# Mutations in an antibody Fv modelled against ribosomal protein uS17

The starting design is an antibody Fv that sits across strands and loops of small ribosomal subunit protein uS17 from an unclassified Planctomycetota bacterium, possibly one domain of that protein. All structures and outcomes are computed, reflecting how a model rates the interface rather than any measurement of binding.

Target: MEAKAQATETARNSRRSAQGTVTSAGMNKSIGVRVERVVKHPKYNKYIRRHSKFIVHDEENAANVGDIVDIAECRPLSKTKRWRLLSVVKTAVDDGGAL

Starting design: VH: EVQLVESGGGLVQPGGSLRLSCAASGFSIESYGIHWVRQAPGKGLEWVARIYAFFDDTRYADSVKGRFTISADTSKNTAYLQMNSLRAEDTAVYYCAKLPPGYRSLAFAVWGQGTLVTVSS VL: DIQMTQSPSSLSASVGDRVTITCRASQDISDYGRNYLAWYQQKPGKAPKLLIYWASNLQSGVPSRFSGSGSGTDFTLTISSLQPEDFATYYCQQSLSEPYTFGQGTKVEIK

Structure prediction before any mutation:
């Protein structure tokens, strides 16, 4: 389909993005994010849940464990990561008990 | 409730070794880092080491680098401080500590009770 | 490393007094409008207790007579009306940069 309008191609040139749950925080300017997906198991011909863990740059220390966040691929910042925080979509309700 | 409990302190001769444990409850050590802070008798507080298990990331104060090793067993929710080549100046109460759950203040909101390490002949 | 210097090293005060303790960092410890400065209270034989984070935010469960102020490199802990349970040693701590470092402590004693 085409060489779609450069506007679309410009949007397509944007880094990949994902949404996940913050599972680790506390390290300065870094969060751990878990992204769930459903894949078909090649041997047993059924669908299973898979999780990917990402180390994500959080420049302003904005996200906390339990938050739902949008993340995007970025140019390599270090050996461990290529993702950055786009936004906090939903905050965890109980900051003291979100363990 | 969120708690940290240190154990493993004791008397040891210079050059000896000791392993401290920091058992956590009420939170996952994979979600938050564990830090060790020590206090020599009658003295102030000195940050020693920390581990962020999720990130597989450790850091040490220069005074202990190469002699101490911090580790974590997330299945037991416990961090460890392996102390080798101990010196008299390592004599201190060793605390483990944790950052607050909902705030990225990087301040130590939860502390254990401490475990005493004495290095002397 | 960021050095933290507290003043005074000790002070004597009476119940009801206003007490002020200062802490100076060797470099600016702010980032994105937040000062990474904490204050702790420690009584003999006990672990430190967090009082103040982000220089001025009161930790949950800490009495309102404790307050923190300052920014950049200069910080102050104030106890507005000293109570018998406040006789302790107080430490400031920076957490902008590892190694995290503490002030030398300020001992508050009964006059």
């Amino acid at each position: 389909m085409e060489a779609k309008a450069q506007a679309t191609e410009t949007a397509r040139n944007s880094r990949r993005s994902a949404q996940g749950t913050v599972t680790s925080a506390g390290m300065n300017k870094s969060i751990g994010v878990r992204v769930e997906r459903v894949v078909k198991h090649p041997k047993y011909n059924k669908y299973i849940r898979r999780h990917s863990k990402f180390i994500v740059h959080d420049e302003e220390n904005a996200a906390n464990v339990g938050d739902i966040v949008d993340i995007a691929e970025c140019r390599p910042l270090s050996k461990t990561k290529r993702w950055r925080l786009l936004s906090v979509v939903k905050t965890a309700v109980d900051d003291g008990g979100a363990l | 409730e969120v708690q940290l409990v240190e154990s493993g302190g004791g008397l040891v001769q210079p050059g000896g070794s000791l392993r401290l444990s920091c058992a956590a409850s009420g939170f996952s050590i994979e979600s938050y880092g564990i830090h060790w802070v020590r206090q020599a008798p009658g003295k102030g507080l000195e940050w020693v080491a920390r581990i962020y298990a999720f990130f597989d990331d450790t850091r040490y104060a220069d005074s202990v680098k190469g002699r101490f090793t911090i580790s974590a067993d997330t299945s037991k929710n416990t961090a460890y401080l392996q102390m080798n080549s101990l010196r008299a100046e390592d004599t201190a109460v060793y605390y483990c500590a944790k950052l607050p759950p909902g705030y990225r203040s990087l301040a130590f909101a939860v502390w254990g009770q401490g475990t005493l390490v004495t290095v002397s002949s | 490393d960021i050095q933290m210097t507290q003043s005074p090293s000790s002070l004597s005060a009476s119940v009801g007094d206003r007490v002020t303790i200062t802490c100076r960092a060797s470099q600016d410890i702010s980032d994105y409008g937040r000062n990474y400065l904490a204050w702790y209270q420690q009584k003999p034989g006990k672990a430190p207790k967090l009082l103040i984070y982000w220089a001025s935010n009161l930790q949950s469960g800490v009495p309102s007579r404790f307050s923190g102020s300052g920014s950049g490199t200069d910080f102050t802990l104030t106890i507005s009306s000293l109570q018998p349970e406040d006789f302790a040693t107080y430490y400031c701590q920076q957490s902008l940069s590892e190694p995290y470092t503490f002030g030398q402590g300020t001992k508050v004693e009964i006059k």

Binder residues are marked HC (heavy chain) or LC (light chain), and unmarked residues belong to the target. Numbering is sequential along each chain, not by an antibody scheme.

CDR-H1 hydrogen-bonds to T23, S24 and A25, while CDR-H2 covers the neighbouring strands and M27. From CDR-H3, HC R104 forms a salt bridge with D58 and hydrogen-bonds to N61 and the backbone of M27, S30 and A63. CDR-L1 meets K29 and E59–N61. This design is the first running best.

## HC F54M/L106K and LC Y36F

This variant ranks far worse, and the model cannot place it reliably. Originally, HC F54 rests against S24, G32 and K53, HC L106 contacts N28, and LC Y36 hydrogen-bonds to N61. Losing a ring, adding a charge or removing a hydroxyl could each be responsible.

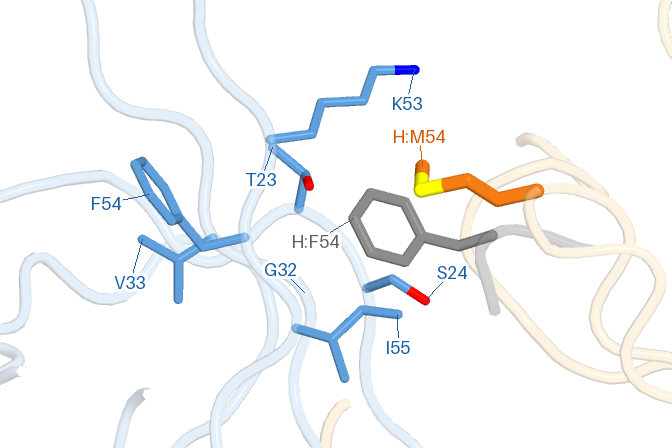
HC F54M overlaid on the earlier pose near S24, G32 and K53, with the old side chain gray, the new one orange and target residues blue. The close-ups each come from a single predicted structure, whose polar contacts are dashed; the text counts only contacts that most of the models share.

## HC F27S/D57T/L99R

These mutations also rank far worse, leaving the binding mode unresolved. HC F27 has no persistent target contact but may support CDR-H1. HC D57 lies against M27 and HC L99 against G26, where a long, charged arginine may fit poorly.

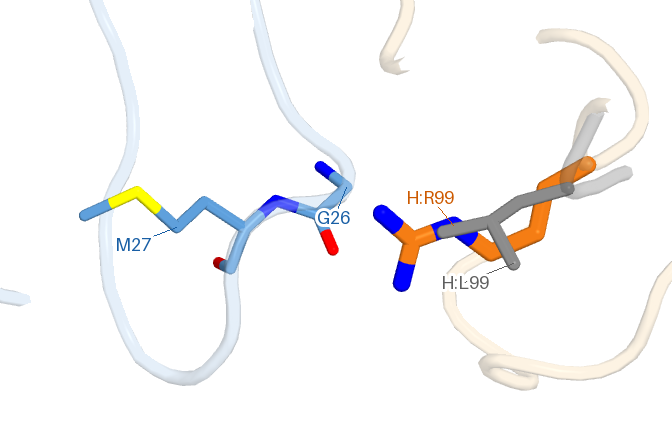
HC L99R overlaid on the earlier pose beside G26 and M27.

## HC G33Y/L99I and LC Y32V

Predicted affinity decreases sharply, and no dependable placement emerges. HC G33 only grazes A25 and may lack room for a ring, while isoleucine changes the shape facing G26. Valine cannot reproduce the hydrogen bond from LC Y32 to E59.

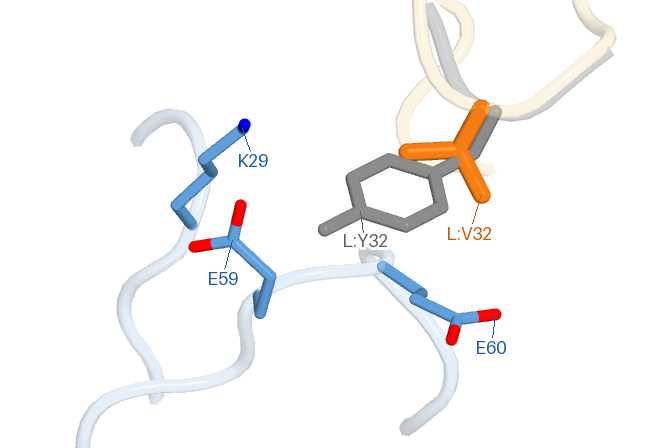
LC Y32V overlaid on the earlier pose near K29, E59 and E60.

## HC Y32I/D57L/R104I

The variant is predicted to bind much more weakly, with an uncertain orientation. It replaces the ring against V65 and the aspartate beside M27. The likeliest culprit is HC R104I, since isoleucine offers neither a charge for D58 nor side-chain hydrogen bonds.

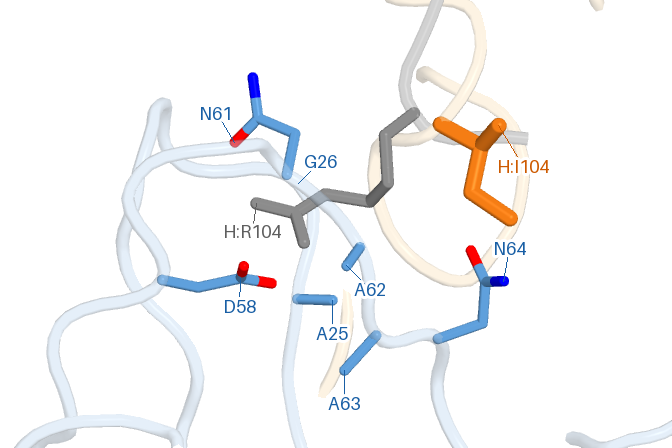
HC R104I overlaid on the earlier pose near A25, D58 and N61–N64.

## HC F54Y/F55P and LC Y32F

This combination ranks far worse and yields no trustworthy complex. HC F55 normally spans S24, M27, S30–G32 and I55; proline would shrink that coverage and constrain the loop. HC F54Y adds a hydroxyl, while LC Y32F removes the one that bonds to E59.

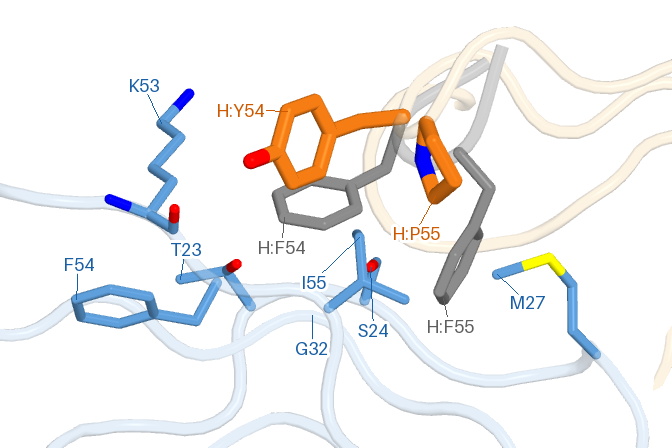
HC F54Y/F55P near S24, M27, G32 and I55.

## HC F55L

HC F55L alone causes a large decrease in predicted affinity, and the model no longer settles on an arrangement. Leucine is still hydrophobic, so the patch around M27, G32 and I55 appears to need the broad, flat ring.

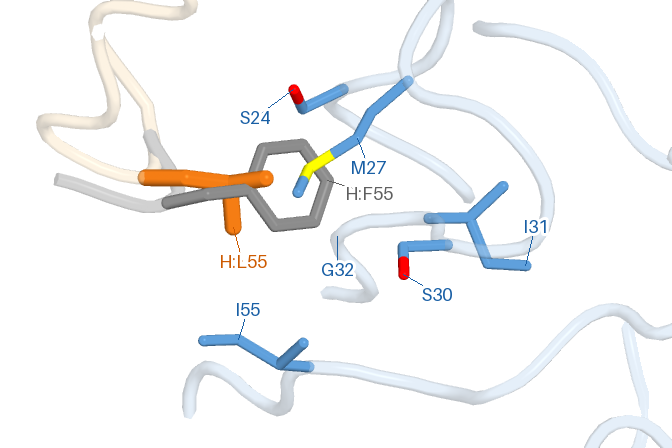
HC F55L among S24, M27, S30–G32 and I55.

## HC G26S/Y52F/D57Y

The variant ranks worse. HC F52 lies along S24–M27 but lacks tyrosine's hydrogen bond to the G26 backbone. HC Y57 still meets M27, and HC S26 stays off the target. HC F55 gives up S24 and M27, and HC S31 loses its bond to S24; together these losses may outweigh a new bond from LC L96 to N28.

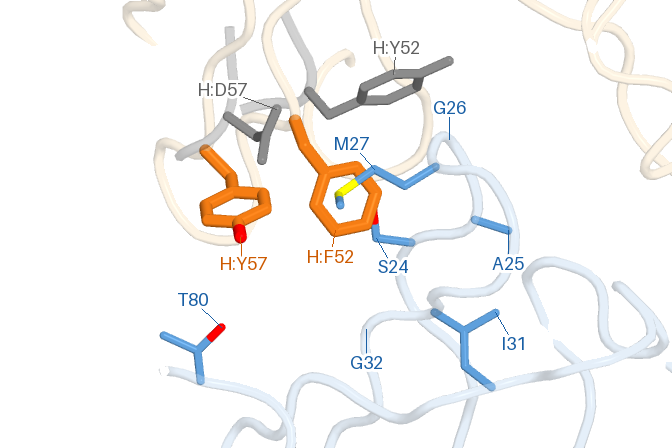
HC Y52F/D57Y beside S24–M27.

## HC L106F

This variant is predicted to bind more tightly and becomes the running best. Leucine contacts only N28, whereas phenylalanine also reaches G26, M27 and N61. The larger ring probably fills space between the two target loops.

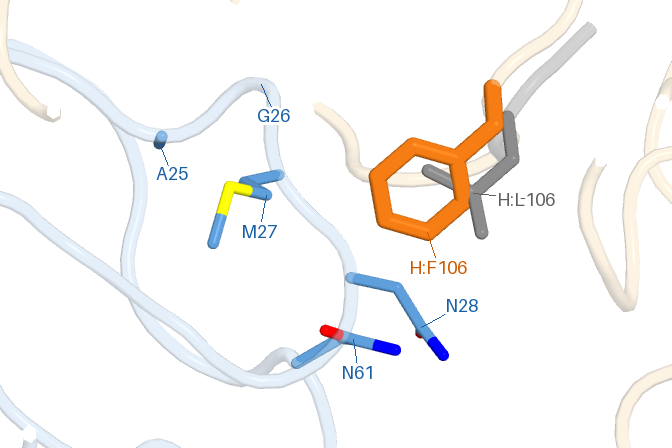
HC L106F near G26, M27, N28 and N61.

## HC F54L/L99Y and LC D31Y

These mutations rank far worse than the running best, and the docking becomes unreliable. They remove a ring from the strand surface, add bulk beside G26 and eliminate the salt bridge from LC D31 to K29. Their effects cannot be separated.

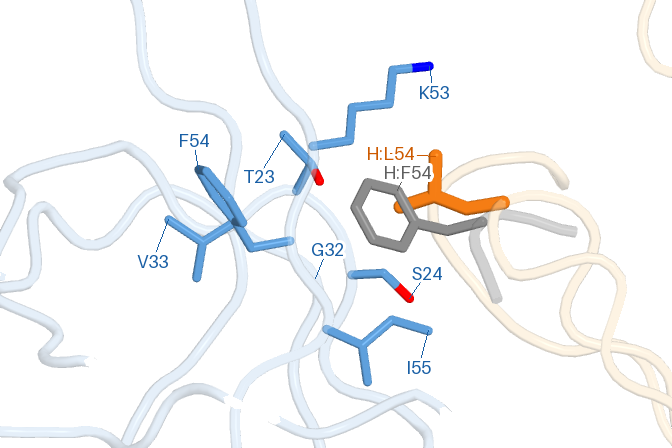
HC F54L near S24, G32 and K53.

## HC Y32W/Y52R and LC Y32F

Predicted affinity decreases steeply, with no credible geometry to inspect. Tryptophan may crowd V65, arginine displaces the tyrosine that fits against G26 and M27, and LC Y32F again removes the hydroxyl serving E59.

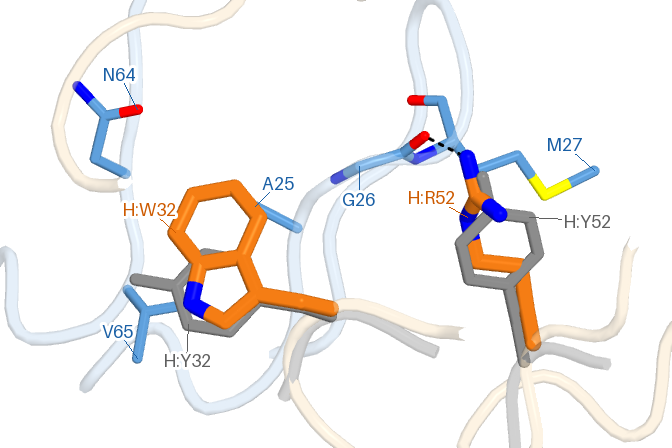
HC Y32W/Y52R near G26, M27 and V65.

## HC F54W/P100R/G102N

The variant ranks better, and all three mutations are carried forward. HC W54 keeps the contacts with S24, G32 and K53, extends to I55 and hydrogen-bonds to T23, as suits a larger ring with an NH donor. HC N102 bonds to D94, whereas glycine only brushes N64. HC R100 makes a marginal new contact with A98. No mutation can be credited alone.

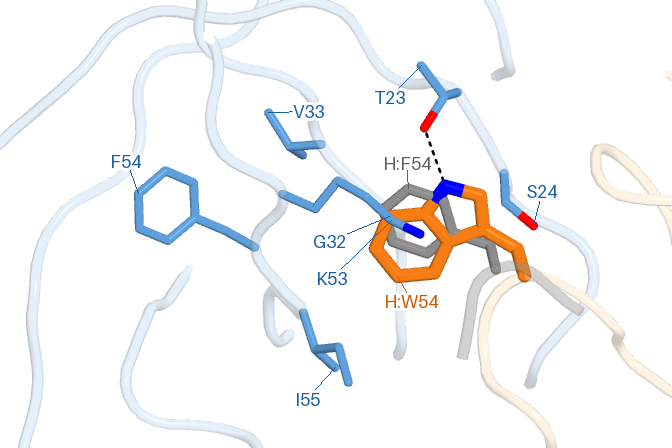
HC F54W near T23, S24, G32, K53 and I55.

## HC D57H

This single mutation is predicted to bind much more weakly than the running best. Histidine still contacts M27, while HC F106 loses that residue and HC F55 gains G32. These modest shifts do not explain so large a drop. Aspartate's charge or small size may matter, consistent with the poor results of variants carrying threonine, leucine or tyrosine here.

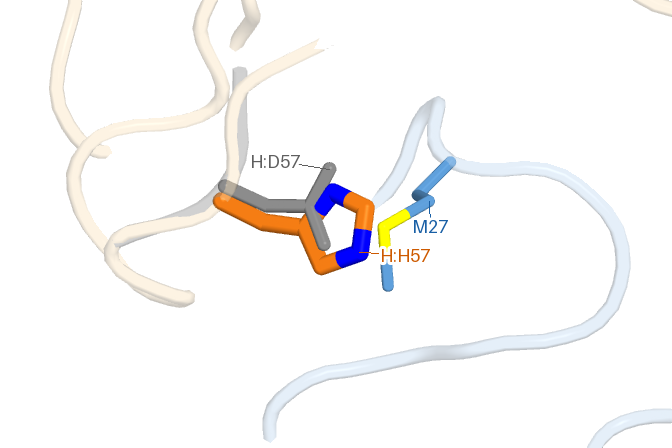
HC D57H beside M27.

## HC R104K and LC Q59D/S60N

Predicted affinity decreases. Lysine keeps the positive charge but only rests against N61, losing the D58 salt bridge and the bonds to the target backbone. Arginine's branched head is probably what sustains that network. However, LC Q59D also forfeits a hydrogen bond to A98, and HC F106 leaves M27. LC N60 only skims G97 and A98.

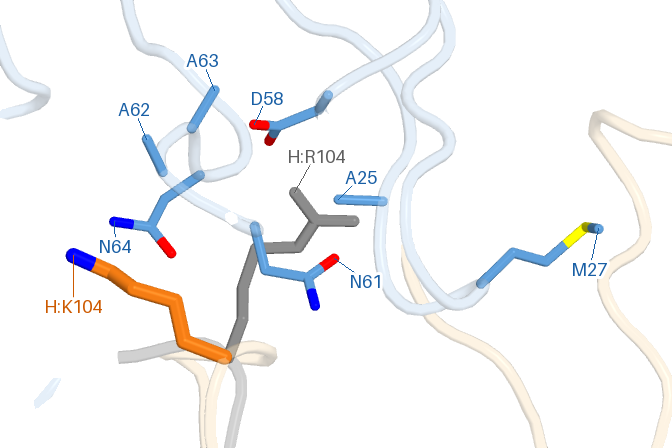
HC R104K near M27, D58, N61 and A63.

## LC Y36R

The variant ranks about the same and is not kept. Arginine hydrogen-bonds to N28, replacing what is by now a faint tyrosine contact with N61. HC Y103 gains A25, G26 and I31, but HC R104 loses A25 and its bonds to M27 and S30, so the changes may cancel.

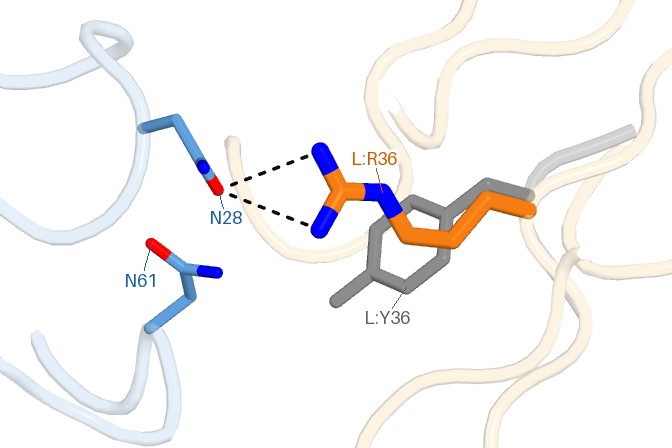
LC Y36R near N28 and N61.

## HC P101S/Y103E and LC Y100W

Predicted affinity increases, making this the running best. HC S101 trades proline's contacts with A98 and L99 for a backbone hydrogen bond to G97, plausibly using the amide NH that proline lacks. HC E103 preserves the backbone bond to N64, and LC position 100 remains off the target. HC N102 now also engages N64 and G97, and LC Y36 regains its bond to N61. The gain belongs to the set.

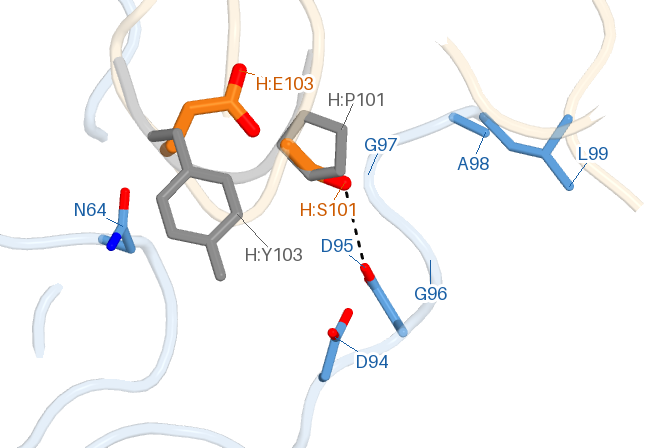
HC P101S/Y103E near N64 and D94–L99.

## HC N102Q and LC Y32R/Y36G

This variant ranks worse. The longer HC Q102 bonds to N64 but loses D94 and G97, and LC G36 cannot reach N61. LC R32 forms salt bridges with E59 and E60, yet approaches the like-charged K29. Backbone bonds from HC S101 to G97 and HC E103 to N64 also disappear, although HC S101 bonds to L99 instead.

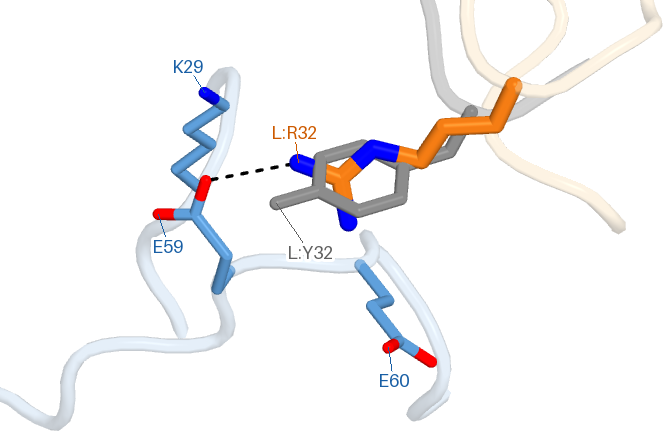
LC Y32R near K29, E59 and E60.

## HC E30D/N102G and LC Y32L

Predicted affinity is essentially unchanged, so the running best stands. HC D30 retains the backbone bond to S24. HC G102 loses D94, and LC L32 exchanges the E59 hydrogen bond for contact with N61 while keeping E60. HC R100 settles against A98 and HC S101 switches from G97 to L99. Neither replaced side-chain hydrogen bond seems essential here.

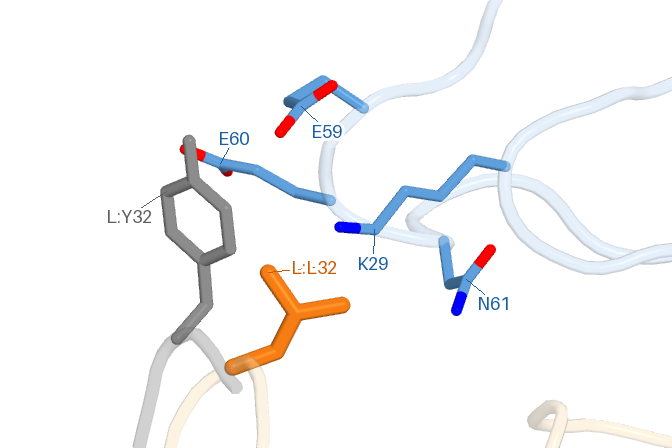
LC Y32L near E59, E60 and N61.

## The resulting design

The overall best carries HC F54W/P100R/P101S/G102N/Y103E/L106F and LC Y100W. It ranks far better than the start, and its interface is predicted with confidence.

Final design: VH: EVQLVESGGGLVQPGGSLRLSCAASGFSIESYGIHWVRQAPGKGLEWVARIYAWFDDTRYADSVKGRFTISADTSKNTAYLQMNSLRAEDTAVYYCAKLRSNERSFAFAVWGQGTLVTVSS VL: DIQMTQSPSSLSASVGDRVTITCRASQDISDYGRNYLAWYQQKPGKAPKLLIYWASNLQSGVPSRFSGSGSGTDFTLTISSLQPEDFATYYCQQSLSEPWTFGQGTKVEIK

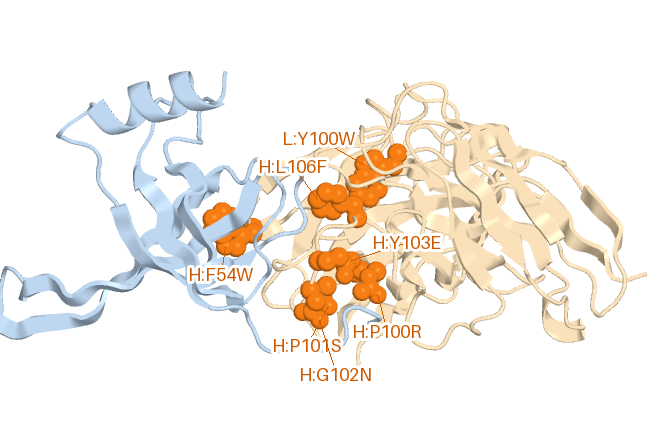
The final complex, with the target pale blue, the binder pale orange and mutated side chains as orange spheres.

## What the predictions favor

The predictions favor aromatic coverage of S24–N28 and the adjoining strands. Single mutations support phenylalanine over leucine at both HC 55 and HC 106, and aspartate over histidine at HC 57. Combined mutations suggest tryptophan at HC 54, tyrosine at HC 52 for the G26 backbone, and arginine at HC 104 for D58 and the surrounding backbone.

Around this core, the best design uses small polar residues at HC 101 and HC 102 to meet D94 and G97, and aspartate at LC 31 opposite K29. HC 30, HC 102, LC 32 and LC 36 each tolerate some substitution.

The changes to avoid are shrinking the CDR-H2 rings and replacing HC D57 or HC R104. Every variant altering HC L99 or HC Y32 also ranks far worse, though always with other mutations present.